The target is a DUF982 domain-containing protein from the Rhizobium/Agrobacterium group.

Target sequence: MSVVVTTSASWRAPVLIRIGFGSSEAVRSPSEALDYLVERWPREVGDHHKIALHKCLVATTGAIPVEVAREAFISAAIEAYVLA

Starting nanobody, numbered sequentially: QVQLVESGGGLVQTGGSLRLSCAASGRTSSLYTVGWFRQAPGKEREFVSSIVLIVDYPFYANSVKGRFTISRDNAKNTVYLQMNSLKAEDTAVYYCAASRRVLVNGPDESEYDYWGQGTQVTVSS

In silico complex, binder last:
């Protein structure tokens, strides 16, 4: 386990991603997103990956709306070719 | 295994500044959070500051906000604590700690896997 976070509110709608073969996975909150961004993300670090890490981390503190982190996560998923 | 070595402690007058360093060696690629804790004589060890390494995002205890700044030099595997406007109550042994987890705020000592030996900071009037 690489991420310990306080509870964060869920997004109104999940973000569906697919990493490798298999079915898509639903990501429902900034804290879940951090687990993917740290542990399961494709190796190359891009600009949107760093922004998503930042926004999701800040959203778990309550400093920004969780939906702002959702948009950043979607952008990172597009960058990494994992958006389902 | 990870080893942490603190340095930069010493004696300083009230209002002065010190910069503490925490040099990490070993399997440092597994570290996601570095924190600073301090312990004054006769008191429990308390959280000072932490930084989430992947995004350089800092957290601070209320007692040090505005006076202390945590930062890092990724090339040197070193985290710094710049301490300005030092007060007598900042006198303590300062410990560097590291976690294999991303910690939000990071005040819980039990979440840290590795600890340094500490460096003394003494603030005199």
């Amino acid at each position: 386990m690489s991420v310990v976070v306080t509870t964060s509110a869920s997004w109104r709608a999940p973000v569906l991603i697919r990493i490798g073969f298999g079915s898509s996975e639903a990501v429902r909150s900034p804290s879940e997103a951090l687990d993917y961004l740290v542990e399961r993300w494709p190796r190359e670090v891009g600009d949107h990956h760093k922004i998503a890490l930042h926004k999701c981390l800040v959203a778990t503190t309550g400093a920004i709306p969780v939906e702002v982190a959702r948009e950043a996560f979607i952008s990172a998923a597009i960058e990494a070719y994992v958006l389902a | 295994q990870v080893q942490l070595v603190e340095s930069g402690g010493g004696l300083v007058q009230t209002g002065g500044s010190l910069r503490l360093s925490c040099a990490a060696s070993g399997r440092t690629s597994s570290l996601y959070t570095v924190g600073w804790f301090r312990q004054a004589p006769g008191k429990e060890r308390e959280f000072v500051s932490s930084i989430v390494l992947i995004v350089d995002y800092p957290f601070y205890a209320n007692s040090v906000k505005g006076r202390f700044t945590i930062s890092r030099d990724n090339a040197k595997n070193t985290v710094y604590l710049q301490m300005n406007s030092l007060k007598a109550e900042d006198t303590a042994v300062y410990y560097c700690a590291a976690s294999r987890r991303v910690l939000v705020n990071g005040p819980d000592e039990s979440e840290y896997d590795y600890w340094g030996q500490g460096t003394q900071v003494t603030v005199s009037s």

Every structure and every effect on binding here is a computational prediction, not a measurement.

Problem: Do V102I and E111Y loosen the binder's predicted hold on the target?

Solution: No, the modelled hold becomes firmer, and this mutant becomes the incumbent. Both CDR3 positions keep their partners: I102 hydrogen-bonds backbone to backbone with target S2 and V4 and touches V3 and V38, while Y111 meets target V4. Greater hydrophobic surface may suit these valines, though neither substitution is tested alone.

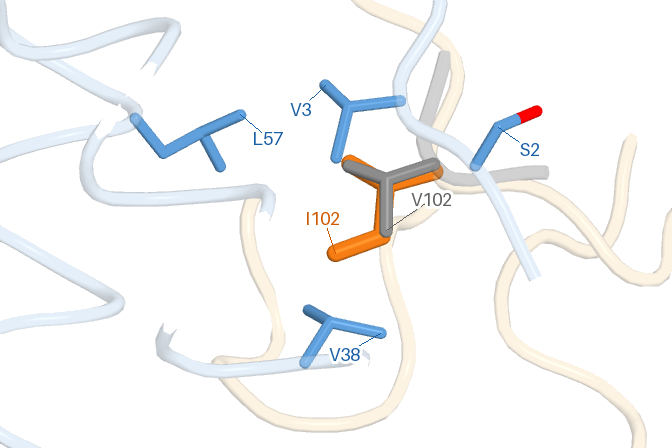
V102I near target S2, V3, V38 and L57, with the old side chain gray, the new one orange and target residues blue. In every panel, a dashed line is a polar contact in that particular model; the discussion ignores those that don't recur across predictions.

Problem: Does L103I reduce predicted affinity?

Solution: No, it raises predicted affinity and is kept. This CDR3 residue now only grazes target V4, but binder V104 gains contact with target T61. Isoleucine, being beta-branched, may favor the extended backbone that pairs with the target's strand.

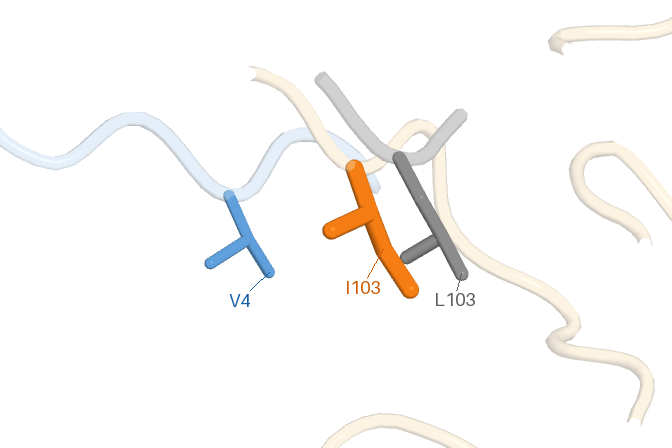
L103I beside target V4.

Problem: What does I102Y do to predicted affinity?

Solution: It lowers the prediction sharply, so the incumbent stays. I102 lies against target V3 and bonds to the strand's backbone, whereas the mutant cannot be placed reliably. A bulky ring may not fit here.

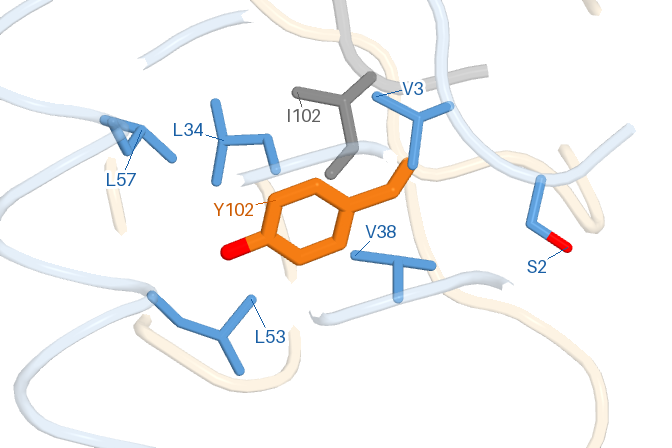
I102Y among target S2, V3, L34, V38, L53 and L57.

Problem: Does Y57E weaken the binder's modelled grip?

Solution: Yes, the modelled grip is much weaker, and the mutant is dropped. In CDR2, Y57 covers target L57, V58 and T61; glutamate trades these for a hydrogen bond to target H54. Binder V104 also gains target L57 and loses T60. The polar bond probably cannot replace the ring's hydrophobic cover.

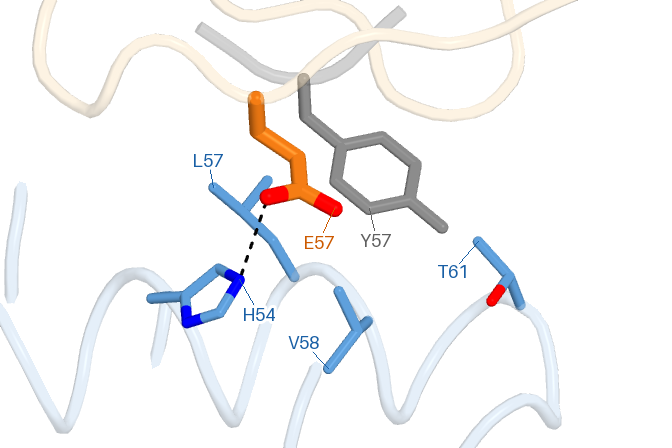
Y57E near target H54, L57, V58 and T61.

Problem: Do I54S and R101S reduce computed affinity?

Solution: Yes, they reduce it greatly in the model, and neither is kept. The incumbent's I54, in CDR2, touches target L53, and its R101, in CDR3, lies along target S2 and V4. The mutant has no dependable docked structure. Small serines may leave these surfaces uncovered, but either could be responsible.

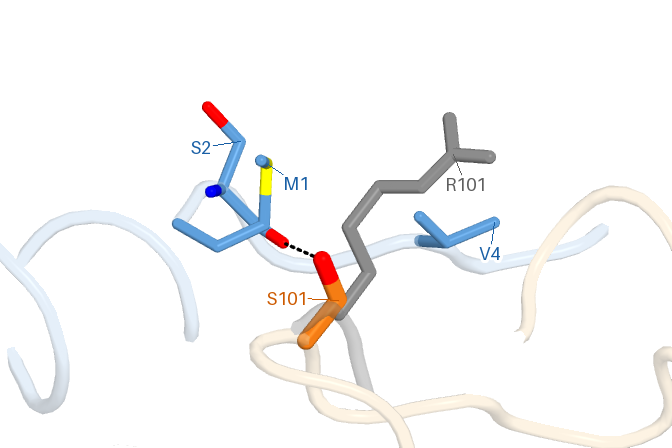
R101S beside target M1, S2 and V4.

Problem: What do Y32R, I54V and N105P do to predicted affinity?

Solution: They raise the prediction, and all join the incumbent. In CDR1, R32 keeps tyrosine's contact with target V38, reaches M1 and forms a salt bridge with E39. V54 adds target V38 to L53. In CDR3, N105 only brushes target T6, T60 and T61, whereas P105 rests on T6, and binder V104 gains a backbone hydrogen bond to that residue. Charge pairing and longer strand pairing may both contribute.

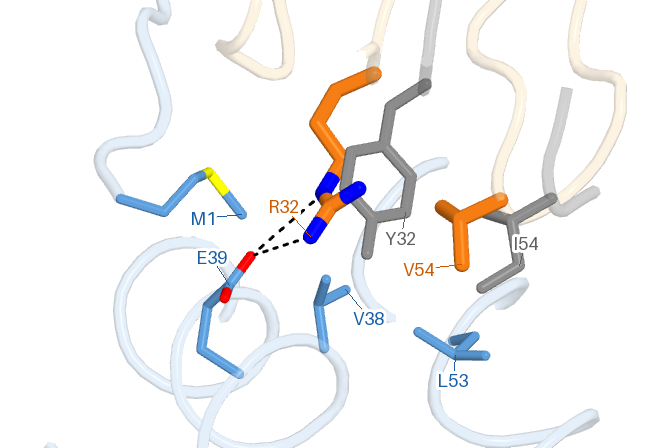
Y32R and I54V with target M1, V38, E39 and L53.

Problem: Do V55L and P105E loosen the predicted hold?

Solution: No, the modelled hold is about the same, and the incumbent stays. In CDR2, L55 adds target H54 to valine's partners, L53 and L57. Position 105 shifts from target T6 to T61. Binder I102 gains target V38, while binder V104 loses its backbone bond to T6. Gains and losses may cancel.

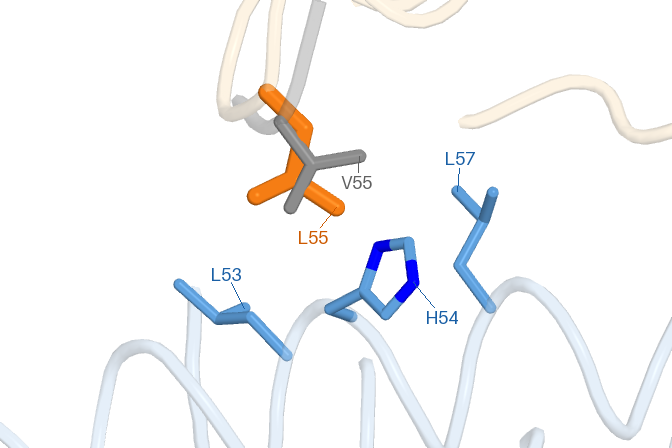
V55L near target L53, H54 and L57.

Problem: Do V55F and F59I reduce predicted affinity?

Solution: Yes, predicted affinity falls steeply, so both are discarded. In the incumbent's CDR2, V55 meets target L53 and L57, and F59 meets target T61. The mutant's placement is uncertain. Crowding at 55 or a missing ring at 59 could be the cause.

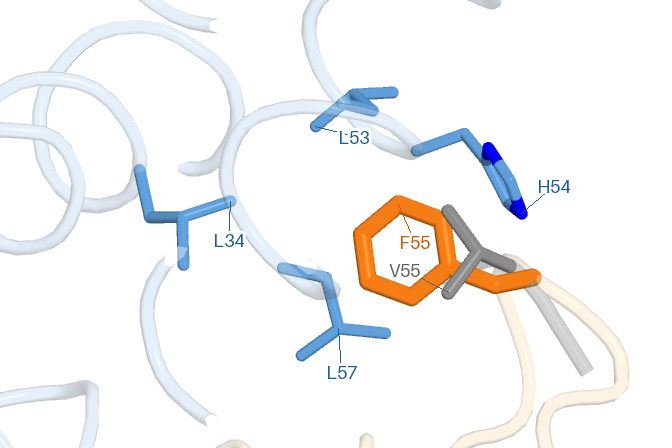
V55F among target L34, L53, H54 and L57.

Problem: What do Y57D and P105K do to computed affinity?

Solution: They lower it greatly in the model and are not kept. Y57 lies over target H54, L57 and V58, and P105 against target T6; the replacements yield no trustworthy complex. As with Y57E, an acid may suit this largely hydrophobic patch poorly, though the lysine could also matter.

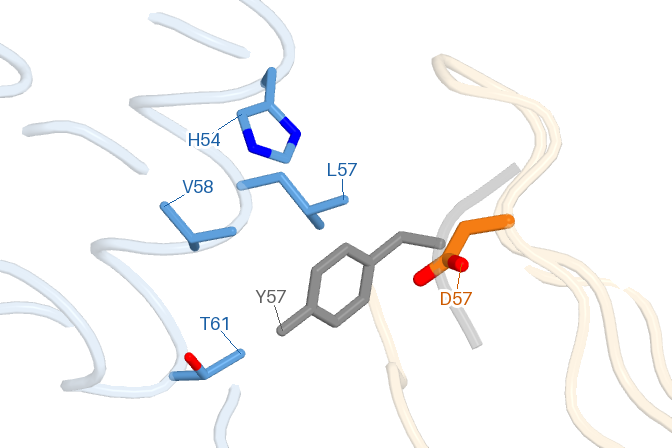
Y57D near target H54, L57, V58 and T61.

Problem: Do V54E and Y111P weaken the modelled grip?

Solution: Yes, the predicted grip is far weaker, and the incumbent stands. V54 touches target V38 and L53, and Y111 touches target V4, but the mutant has no reliable placement. Burying a charge may be costly, as may exchanging a ring for backbone-constraining proline.

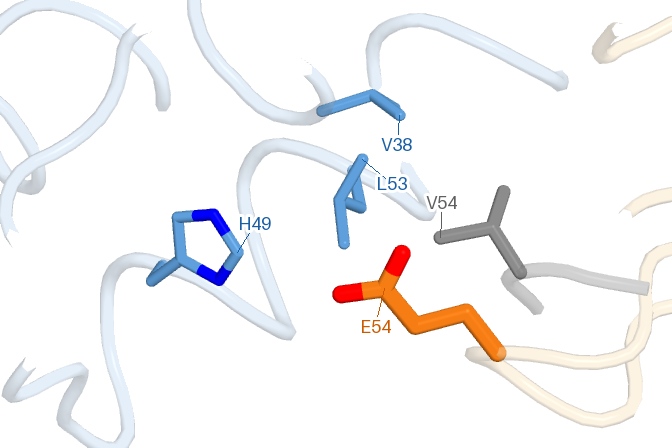
V54E near target V38, H49 and L53.

Problem: Do F59H and I102Y reduce predicted affinity?

Solution: Yes, predicted affinity drops sharply, and both are rejected. F59 meets target T61, and I102 pairs with the target's strand, while the mutant docks without confidence. I102Y alone already fares this way, so little can be learned about histidine at 59.

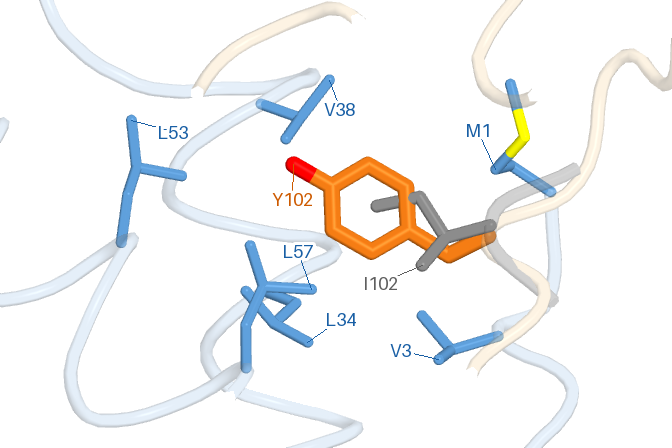
I102Y among target M1, V3, L34, V38, L53 and L57.

Problem: What do R32G and Y57K do to predicted affinity?

Solution: Nothing meaningful; the prediction holds steady, and the incumbent stays. However, the binder sits differently. Glycine gives up arginine's contacts, including the salt bridge to target E39. K57 leaves target H54, L57 and V58 to hydrogen-bond with S31, touch L34 and form a salt bridge with D35. This does not show that lysine suits the original patch.

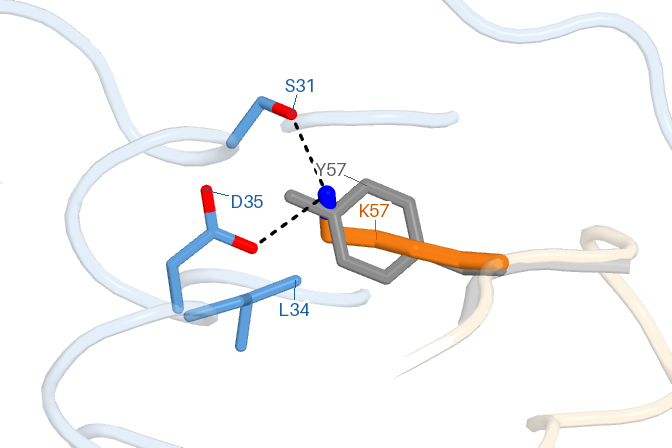
Y57K with target S31, L34 and D35, the old binder laid onto the new pose.

Problem: Do R32S, R100L and I103L loosen the predicted hold?

Solution: Yes, the modelled hold is much looser, and none is kept. S32 loses target M1, V38 and E39, and L100, in CDR3, loses arginine's faint contact with target M1. L103 touches target V4 more fully, but binder V104 loses target T61, reversing the earlier gain. The lost salt bridge and restored leucine may both hurt.

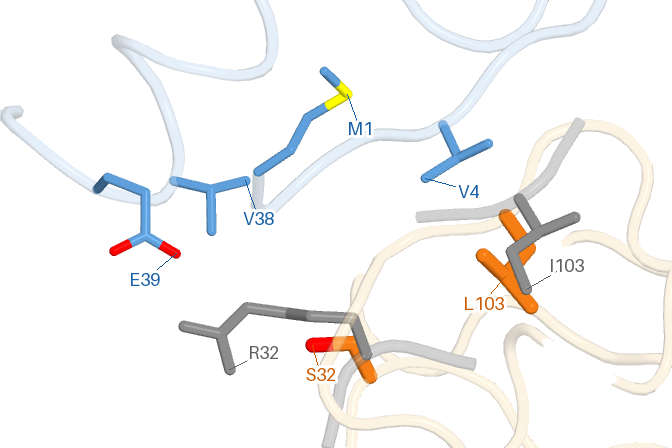
R32S and I103L with target M1, V4, V38 and E39.

Problem: Does I102F reduce computed affinity?

Solution: Yes, it greatly reduces computed affinity and is dropped. Phenylalanine keeps the contact with target V3 and the backbone bond to V4, and adds V38, yet binder V104 loses target T61. Since tyrosine also fares poorly, ring bulk is a likelier problem than the hydroxyl.

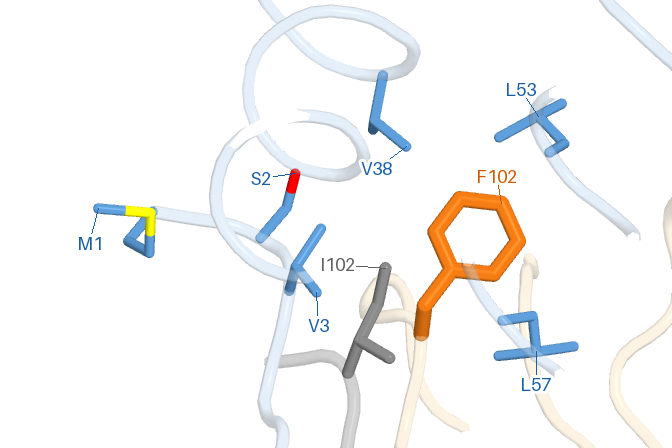
I102F among target M1, S2, V3, V38, L53 and L57.

Problem: What do S30R and P107G do to predicted affinity?

Solution: They raise the prediction, and this mutant becomes the incumbent. Neither position 30 in CDR1 nor 107 in CDR3 touches the target consistently, before or after, so the contacts do not explain the gain.

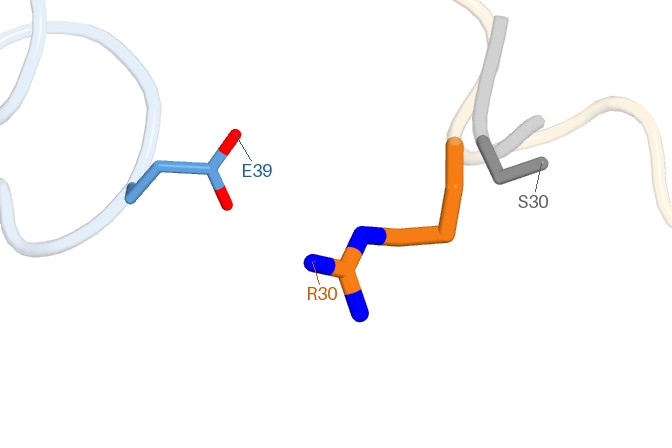
S30R with target E39.

Problem: Do R101L and P105G weaken the modelled grip?

Solution: Yes, the predicted grip is weaker, so the incumbent stays. L101 keeps arginine's contacts with target S2 and V4, but G105 loses target T6. Binder I102 gains target V38, while binder V104 loses its backbone bond to T6, as it does in the mutant carrying P105E. Proline may steady the end of the paired strand, though its effect is not isolated.

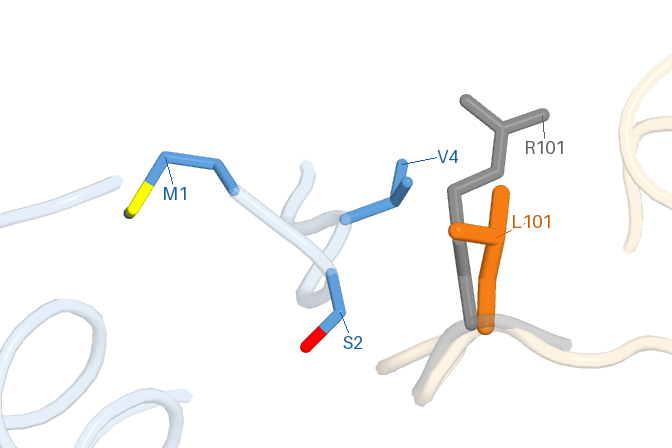
R101L beside target M1, S2 and V4.

The best design carries S30R, Y32R, I54V, V102I, L103I, N105P, P107G and E111Y. It is predicted to bind far better than the start, with a confidently modelled interface.

Final sequence: QVQLVESGGGLVQTGGSLRLSCAASGRTSRLRTVGWFRQAPGKEREFVSSIVLVVDYPFYANSVKGRFTISRDNAKNTVYLQMNSLKAEDTAVYYCAASRRIIVPGGDESYYDYWGQGTQVTVSS

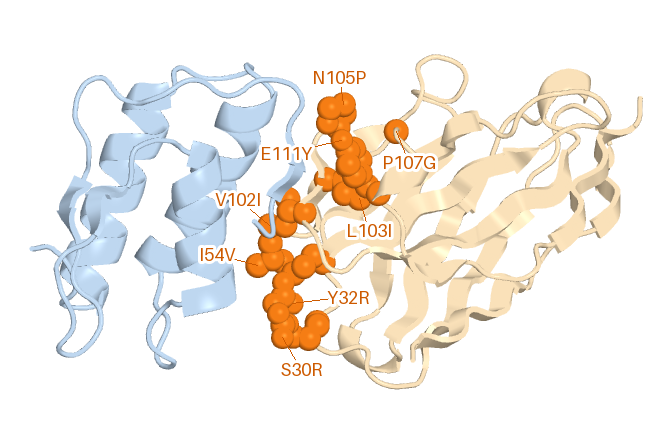
The final complex, with the target pale blue, the binder pale orange and side chains that differ from the start as orange spheres.

The predictions favor a binder whose CDR3 pairs with the target's N-terminal strand, using the backbones of I102 and V104 to bond with target S2, V4 and T6. Beta-branched hydrophobic residues suit binder positions 102 to 104. Around them, the best design places R101 along target S2 and V4, P105 against T6 and Y111 against V4.

On the target's helices, the predictions favor hydrophobic cover: compact aliphatic residues at binder 52, 54 and 55 for target V38, L53 and L57, and rings at binder 57 and 59 for target L57, V58 and T61. Binder R32 supplies a positive charge for target E39.

They most clearly disfavor aromatics at binder 102 and acids at 57. On evidence from combined substitutions only, they also argue against polar residues at 54, a ring at 55 and losing the ring at 59.